# Editing a minibinder against a maltogenic amylase-like domain

The target was the Maltogenic amylase-like C-terminal domain-containing protein.

Target sequence: MTELYRTLSRLKKINPAIYDGIKSGDLVRLDENLDGKVIAFIREVEPNHILACFNLSGEEKAIQLSLGNYSGTYTDAFSGRSEALDDSAKIKLSPYGYAIFTKN

Starting binder sequence: DKKEFIVKIIIDALEALIEALSPKIKNDPDAREGLLKIIRAMAKQPKGISPDFTEELRRLLIKNDLGSLVDELDEALKQ

Structure prediction before any mutation:
């Protein structure tokens, strides 16, 4: 396997064109149009990337994420189940709840 | 093994959450409380996650200058 592909993948993680207007550096924020109490993002974690959502409030939240090129089949980090996630997927978060998914 | 990989994924996700919140966390009691409640819920997640998960949480909080939350986490987990 070529080290060049690994280097290029790491550099693409910081590509501003993937997430227009992001300020948090290494993260692809997905919560721009969500309630200010929900944080959602993509983060590269070799050899995977993660999709994480957090509800910082005491109210149940239902969210829909614009995943774009990050759409695909994910593994739920807690259950181990596969989930097909795309821009139509809805995620429900319990009060102070969370969801964490991984994808190769 | 697979349990250690899952713990690493969860800790990396929490680190990213802390980074996303860092402008708020010092001055917004609701954001701080929300973070603590999420972390507590994760630390009480049972079930074959590494027995060192709570220690990894403490190290993460200290690394990110949130050491003041370590005492609150420890008190919450003594229950």
């Amino acid at each position: 396997m070529t080290e060049l592909y690994r280097t290029l993948s790491r550099l693409k993680k910081i590509n501003p064109a993937i997430y227009d207007g992001i300020k948090s550096g290494d993260l692809v924020r997905l919560d721009e149009n969500l309630d200010g109490k929900v944080i959602a993002f993509i983060r590269e974690v070799e050899p995977n990337h993660i999709l994480a959502c957090f509800n910082l409030s005491g109210e149940e939240k239902a969210i829909q994420l614009s995943l774009g090129n990050y759409s695909g089949t994910y593994t739920d980090a807690f259950s181990g189940r596969s989930e097909a996630l795309d821009d139509s997927a809805k995620i429900k978060l319990s009060p102070y709840g969370y969801a964490i998914f991984t994808k190769n | 093994d697979k349990k250690e990989f899952i713990v690493k994924i969860i800790i990396d996700a929490l680190e990213a959450l802390i980074e996303a919140l860092s402008p708020k966390i010092k001055n917004d009691p609701d954001a701080r409380e929300g973070l603590l409640k999420i972390i507590r819920a994760m630390a009480k997640q049972p079930k074959g996650i590494s027995p060192d998960f709570t220690e990894e949480l403490r190290r993460l909080l200290i690394k990110n200058d949130l050491g003041s939350l370590v005492d609150e986490l420890d008190e919450a987990l003594k229950q």

Every structure and outcome here was computed rather than measured, by modelling each complex and scoring its interface.

## A13->V/A20->G/K37->E

The first candidate, A13->V/A20->G/K37->E, was inferior by the score to the starting design, which remained the current lead. The binder's V13 kept alanine's contact with target I100 and added A52 and F54, while its E37 still lay against target Y96. Glycine at position 20, however, gave up the contact with target R29. The binder shifted, and its D12 replaced its E19 as the salt-bridge partner of target R43. Valine may have wedged the first helix out of place, or glycine may have loosened it.

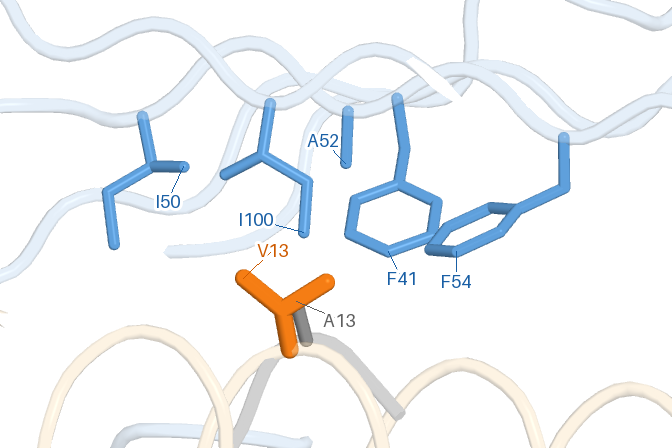
A13->V beside target A52, F54 and I100, with the old side chain gray, the new one orange and the target's residues blue. These views use one predicted model apiece and draw its polar contacts as dashes; only those that persist from model to model count as bonds in the text.

## L17->K/G34->Y/Q45->W

L17->K/G34->Y/Q45->W brought a large predicted loss. The candidate could not be placed reliably on the target, so only the old contacts offered clues. Binder L17 had rested on target I39 and F54, a hydrophobic patch probably ill suited to a charge. Binder Q45 had met target F78 and hydrogen-bonded to Y98, and binder G34 had only grazed target L56 and Y96. Large rings may have crowded either site.

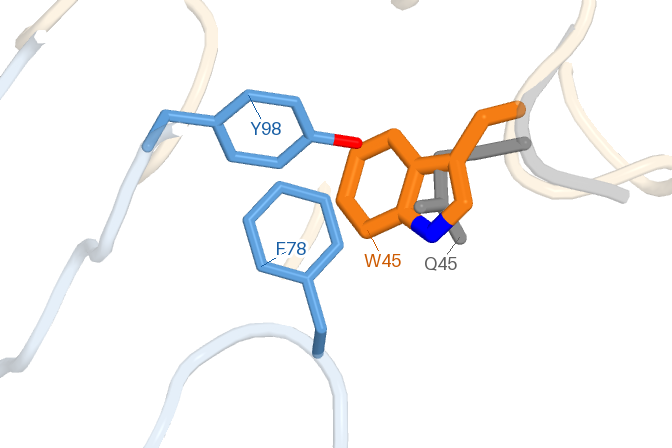
Q45->W with target F78 and Y98.

## G34->V/K37->F

The candidate G34->V/K37->F was far inferior by the score, and no dependable binding arrangement emerged. Both binder positions lay in the second helix near target Y96, which the lysine had leaned on and the glycine had brushed. Glycine lets a helix approach a surface closely, so valine may have obstructed that approach. Replacing flexible lysine with a rigid ring could also have contributed.

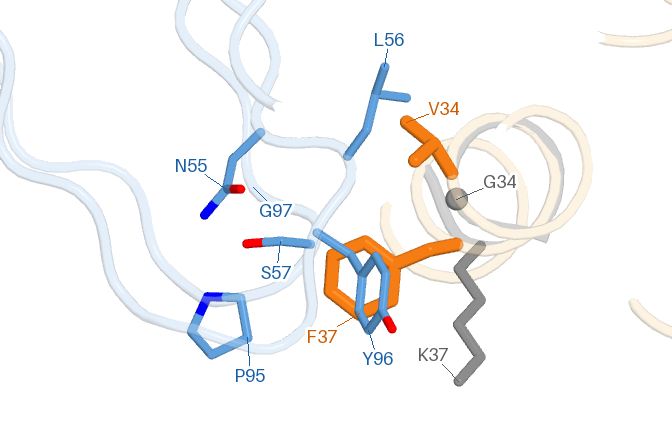
G34->V/K37->F near target N55, L56 and Y96.

## E19->D/I38->F

A large predicted loss followed E19->D/I38->F, and the binder's placement became uncertain. Its E19 had formed a salt bridge with target R43, and its I38 had nestled among target F54, L56 and Y96. The edits preserved charge and hydrophobicity but altered shape: aspartate may have been too short for the arginine, or phenylalanine too large for its site.

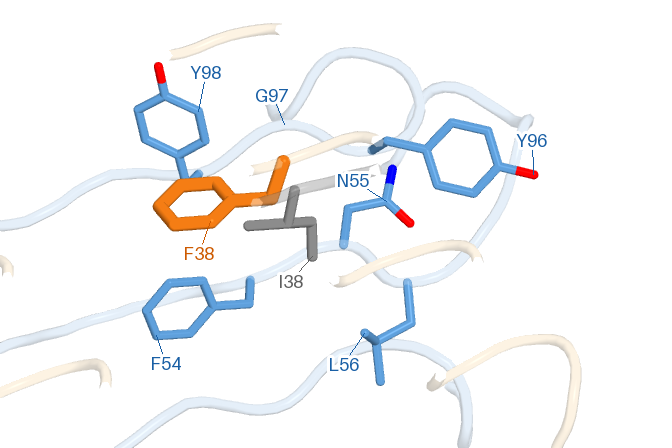
I38->F among target F54, L56, Y96 and Y98.

## A20->I/P46->L

With A20->I/P46->L, the candidate was far superior by the score and became the current lead. In the binder's first helix, A20 had reached only target R29, whereas I20 also covered L27, I39 and F41. In the second helix, P46 had made no lasting contact, whereas L46 met target F78. The binder settled differently, losing the salt bridge from its E19 to target R43 while its D12 gained a backbone hydrogen bond with that arginine.

Both edits covered more hydrophobic target surface, a plausible source of the gain, and removing proline may have steadied the helix. Neither edit was tested alone.

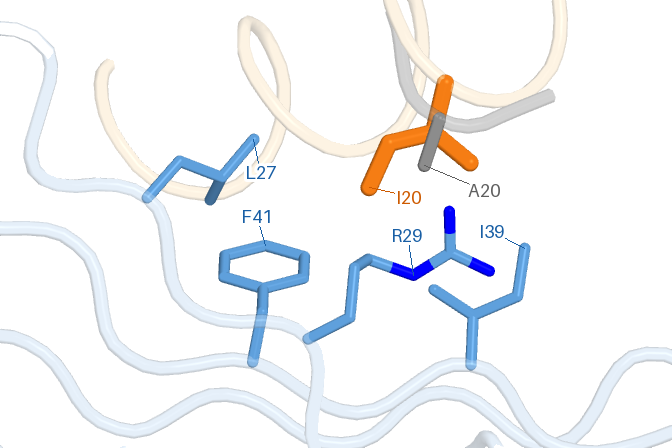
A20->I with target L27, R29, I39 and F41.

## I6->V/R59->K

I6->V/R59->K left the score essentially unchanged and was not kept. Binder V6 skimmed target A77 much as isoleucine had. In the binder's third helix, K59 lost the contacts that arginine had made with target L4 and L8, which suggested that they contributed little.

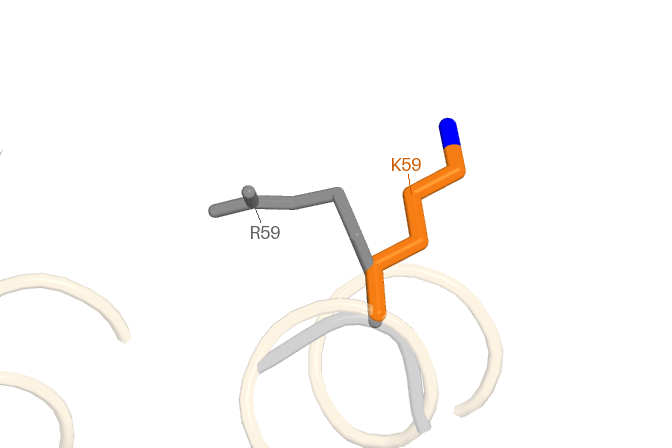
R59->K, with no target residue near enough to be drawn.

## I10->D/Q45->F/D52->T

The result of I10->D/Q45->F/D52->T was a large predicted loss. Binder I10 had pressed against target F78, which aspartate hardly reached. Binder F45 still met that ring but could not hydrogen-bond to target Y98, and binder T52 lost aspartate's salt bridge with target R10. The binder also moved. A charge beside a hydrophobic surface and the missing polar bonds were all plausible causes.

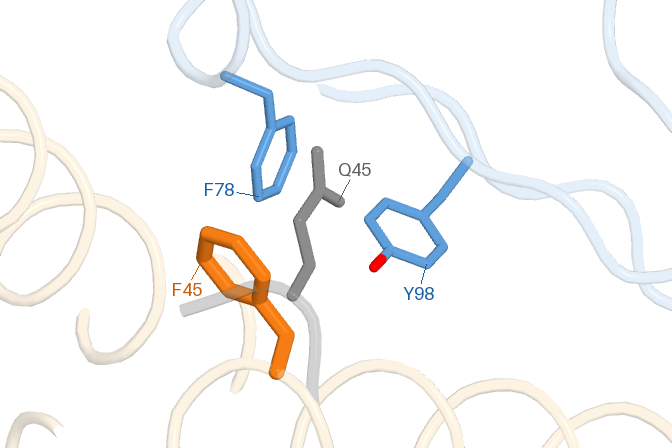
Q45->F beside target F78 and Y98.

## A16->W/D30->I/G34->Y

By the score, A16->W/D30->I/G34->Y was far inferior to the current lead. Binder W16 reached beyond target F41 to L27 and R43, and binder Y34 lay against target L56 and Y96, while position 30 lost its faint contact with target L56. The binder shifted, breaking the backbone hydrogen bond between its D12 and target R43. The large rings may have won their new contacts by displacing the helices from a better fit.

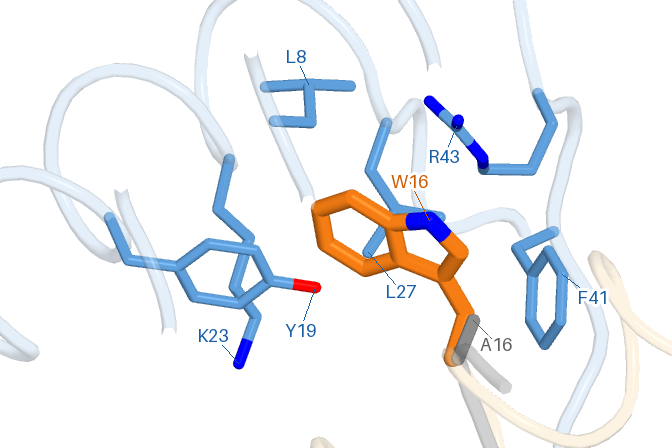
A16->W near target L27, F41 and R43.

## F5->T/I20->D/A41->H

F5->T/I20->D/A41->H scored about level with the current lead and was not carried forward. Binder T5 lost phenylalanine's contacts with target N48 and T102, and binder D20 exchanged isoleucine's broad packing for a salt bridge with target R29. In the shifted complex, binder H41 both leaned on and hydrogen-bonded to target Y98, which alanine had scarcely touched. The new interactions may have offset the lost packing.

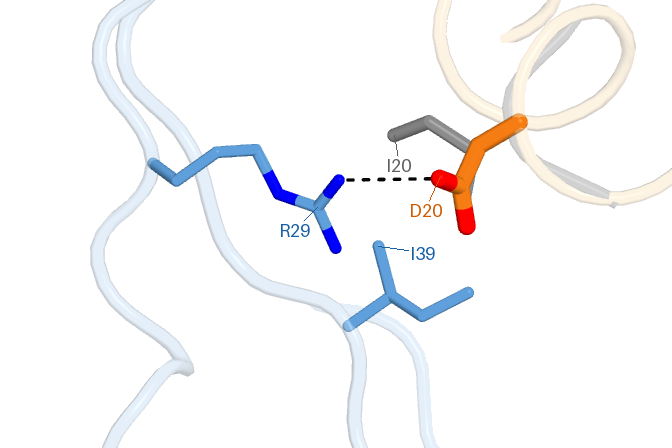
I20->D beside target R29 and I39.

## M42->V/D52->E

Neither a predicted gain nor a loss came from M42->V/D52->E, so the current lead stood. Binder M42 had spanned target F54, Y98 and I100, but the shorter valine retained only Y98. In a binder loop, E52 did not preserve the salt bridge with target R10. Neither methionine's full reach nor that bridge appeared essential, which made D52->T a less likely cause of the earlier loss.

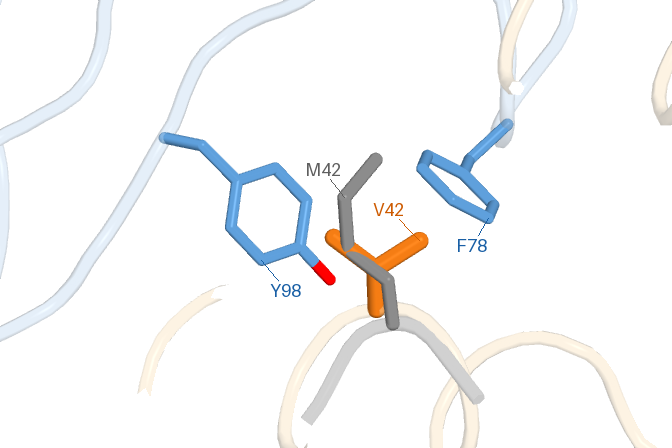
M42->V with target F78 and Y98.

## I6->T/L14->N/R59->K

I6->T/L14->N/R59->K produced a predicted gain, and these edits joined the current lead. Binder T6 rested on target A77, which isoleucine had only skimmed. The binder's I10 also reached target A77, and its M42 reached target F78. Meanwhile, binder N14 lost leucine's contact with target F54, and position 59 again let go of target L4 and L8.

Closer seating against the target loop carrying A77 and F78 may have explained the gain. Because R59->K had appeared in a neutral candidate, the edits at positions 6 and 14 were the likelier contributors.

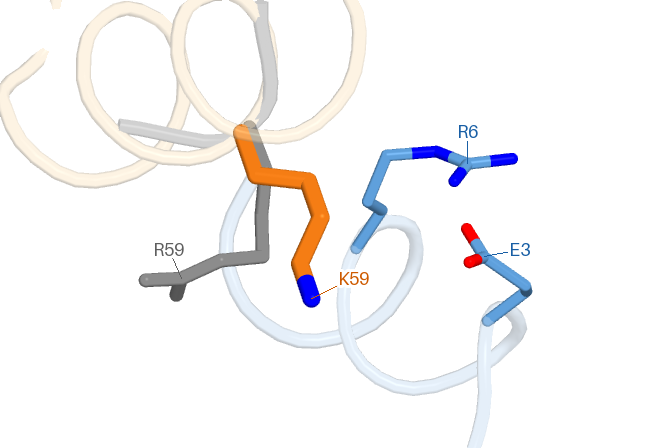
R59->K near target E3 and R6.

## K37->M/I38->V

The candidate K37->M/I38->V was comparable by the score and was set aside. Binder M37 lay on target Y96 as lysine had, suggesting that this contact relied on the side chain's hydrocarbon portion more than its charge. Binder V38 kept target F54 and Y96 but no longer reached L56. A new salt bridge between binder D30 and the target's own K37 may have compensated.

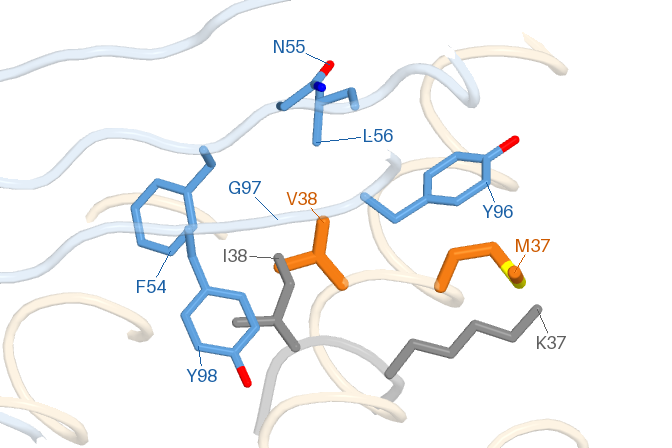
K37->M/I38->V beside target F54, L56 and Y96.

## K63->P/D65->N

K63->P/D65->N gave a predicted loss. Neither binder position touched the target consistently before or after, so direct contacts did not explain it. Proline may have disturbed the third helix and, through it, the binding face. Consistent with that idea, the binder moved, its T6 and I10 left target A77, and its D12 left target V45.

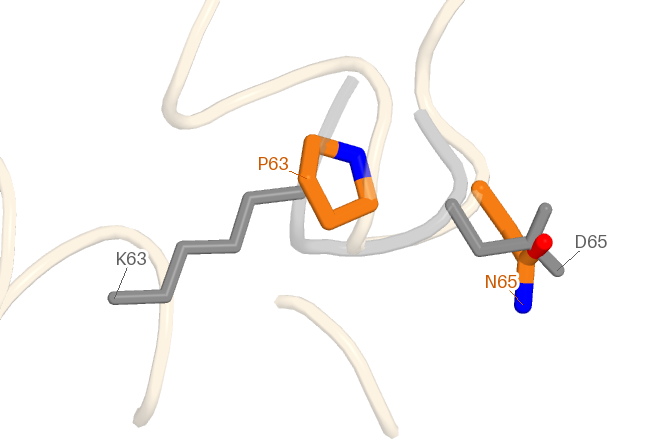
K63->P/D65->N, with no target residue close enough to appear.

## A16->T/A41->N

The score held roughly steady with A16->T/A41->N, and the edits were not adopted. Binder T16 added target L27 and R43 to alanine's contact with F41, and binder N41 hydrogen-bonded to the backbone of target Y96. Target R43 gained a salt bridge with binder E19 but lost its bonds with binder D12 and E15. These exchanges may have cancelled out.

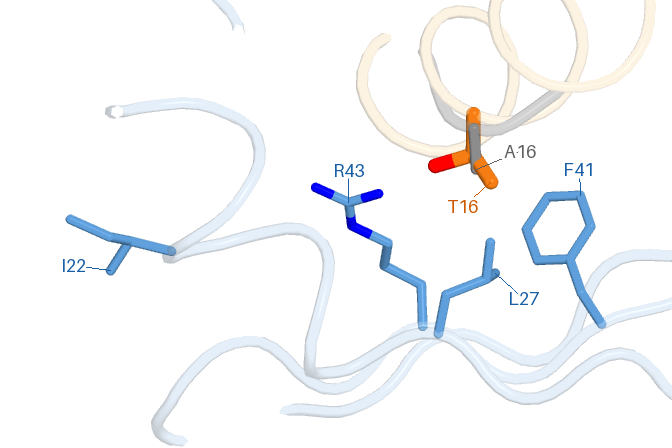
A16->T among target I22, L27, F41 and R43.

## I9->Y/E55->Q

I9->Y/E55->Q made no appreciable difference to the score, leaving the current lead in place. Binder Y9 retained isoleucine's contacts with target I50 and T102, extended to V45, and hydrogen-bonded to N48. As the binder shifted, however, its F5 left target N48 and its D12 left target V45, so tyrosine seemed mainly to take over its neighbours' work. Binder position 55 made no stable contact in either form.

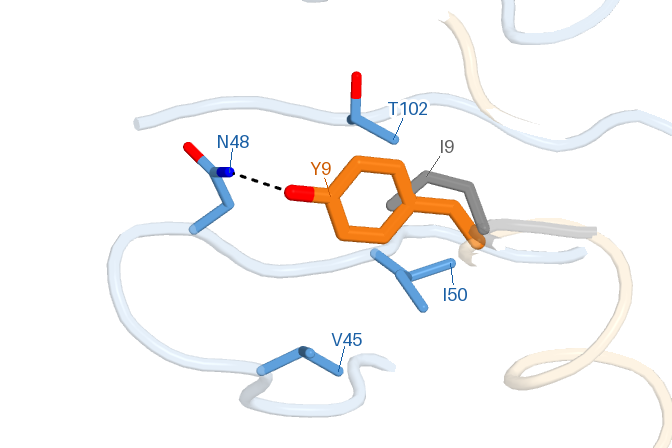
I9->Y with target V45, N48, I50 and T102.

## T6->E/I20->V/G34->F

T6->E/I20->V/G34->F proved far inferior by the score. Binder E6 still met target A77, but binder V20 kept only target R29 and I39, losing L27 and F41. Binder F34 lay on target N55 and L56, while the binder's L21 and I38 both lost target L56, and its I38 also lost target Y96. The ring may have pushed established contacts aside, compounding the thinner packing at position 20.

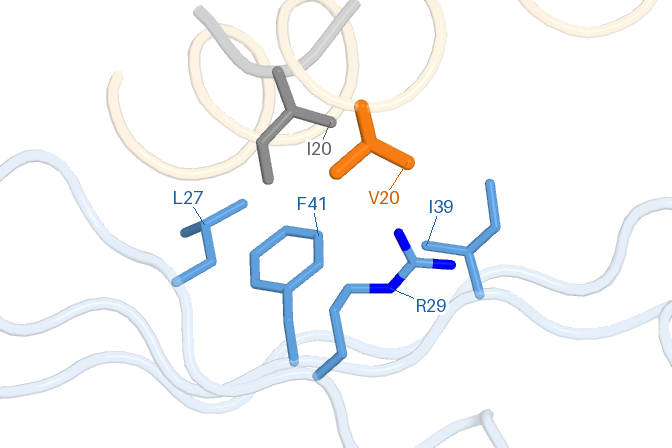
I20->V beside target L27, R29, I39 and F41.

## F5->E/I49->T

The candidate F5->E/I49->T was superior by the score and became the current lead. Binder E5 gave up phenylalanine's contact with target N48, and loop position 49 had no persistent target contact before or after. The contacts therefore did not explain the gain. Polar residues may simply have suited these peripheral binder positions better than hydrophobic ones.

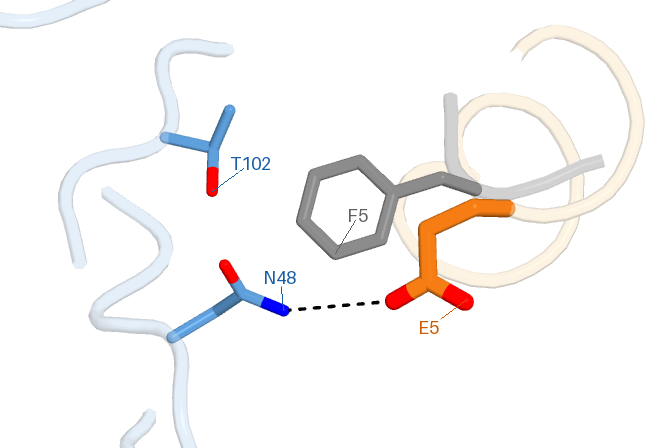
F5->E near target N48 and T102.

## I20->D/A41->F

I20->D/A41->F led to a large predicted loss, with no trustworthy placement of the binder. Its I20 had covered target L27, R29, I39 and F41, and its A41 had lightly touched target Y98. Aspartate at position 20 had been tolerated earlier alongside F5->T/A41->H, so it could not simply be blamed alone. Phenylalanine could not supply histidine's hydrogen bond and may have crowded the site, although the rest of the binder had also changed since that candidate.

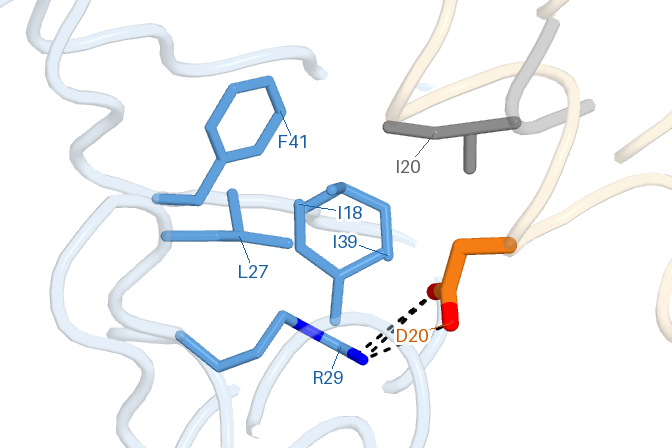
I20->D with target L27, R29, I39 and F41.

## The final design

The best design overall carried F5->E/I6->T/L14->N/A20->I/P46->L/I49->T/R59->K. It was far superior by the score to the starting design, and its interface was predicted with confidence.

Final binder sequence: DKKEETVKIIIDANEALIEILSPKIKNDPDAREGLLKIIRAMAKQLKGTSPDFTEELRKLLIKNDLGSLVDELDEALKQ

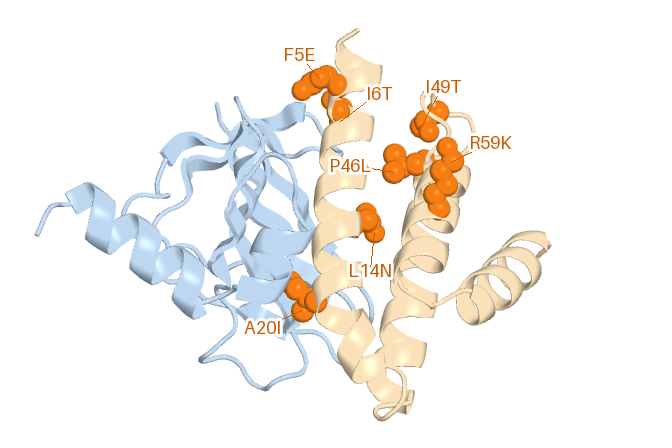
The whole final complex, with the target pale blue, the binder pale orange and the side chains that differ from the start as orange spheres.

## What this target wants from a binder

The predictions favored two helices laying mostly aliphatic side chains across the target's strands and adjoining loops. On the binder's first helix, I9, I10, L17, I20 and L21 covered a surface running from target I50 and I100 to I39 and L56. On the second, binder I38, M42 and L46 engaged the target's aromatic group of F54, F78, Y96 and Y98. The largest predicted gain came when isoleucine at binder position 20 and leucine at 46 arrived together.

Around this core, the favored design kept polar bonds from binder D12 and E15 to target R43, and from binder Q45 to target Y98. Polar residues at binder positions 5, 6, 14 and 49 accompanied further predicted gains, and alanine remained sufficient at 13, 16 and 41.

The predictions argued for keeping glycine at binder position 34: every candidate that enlarged it suffered a large predicted loss, though always with other edits present. With the same caveat, they disfavored charges at binder positions 10 and 17, large rings at 16, 38 and 45, and proline in the third helix. Extra contacts at one position often brought no predicted gain when neighbouring residues lost theirs.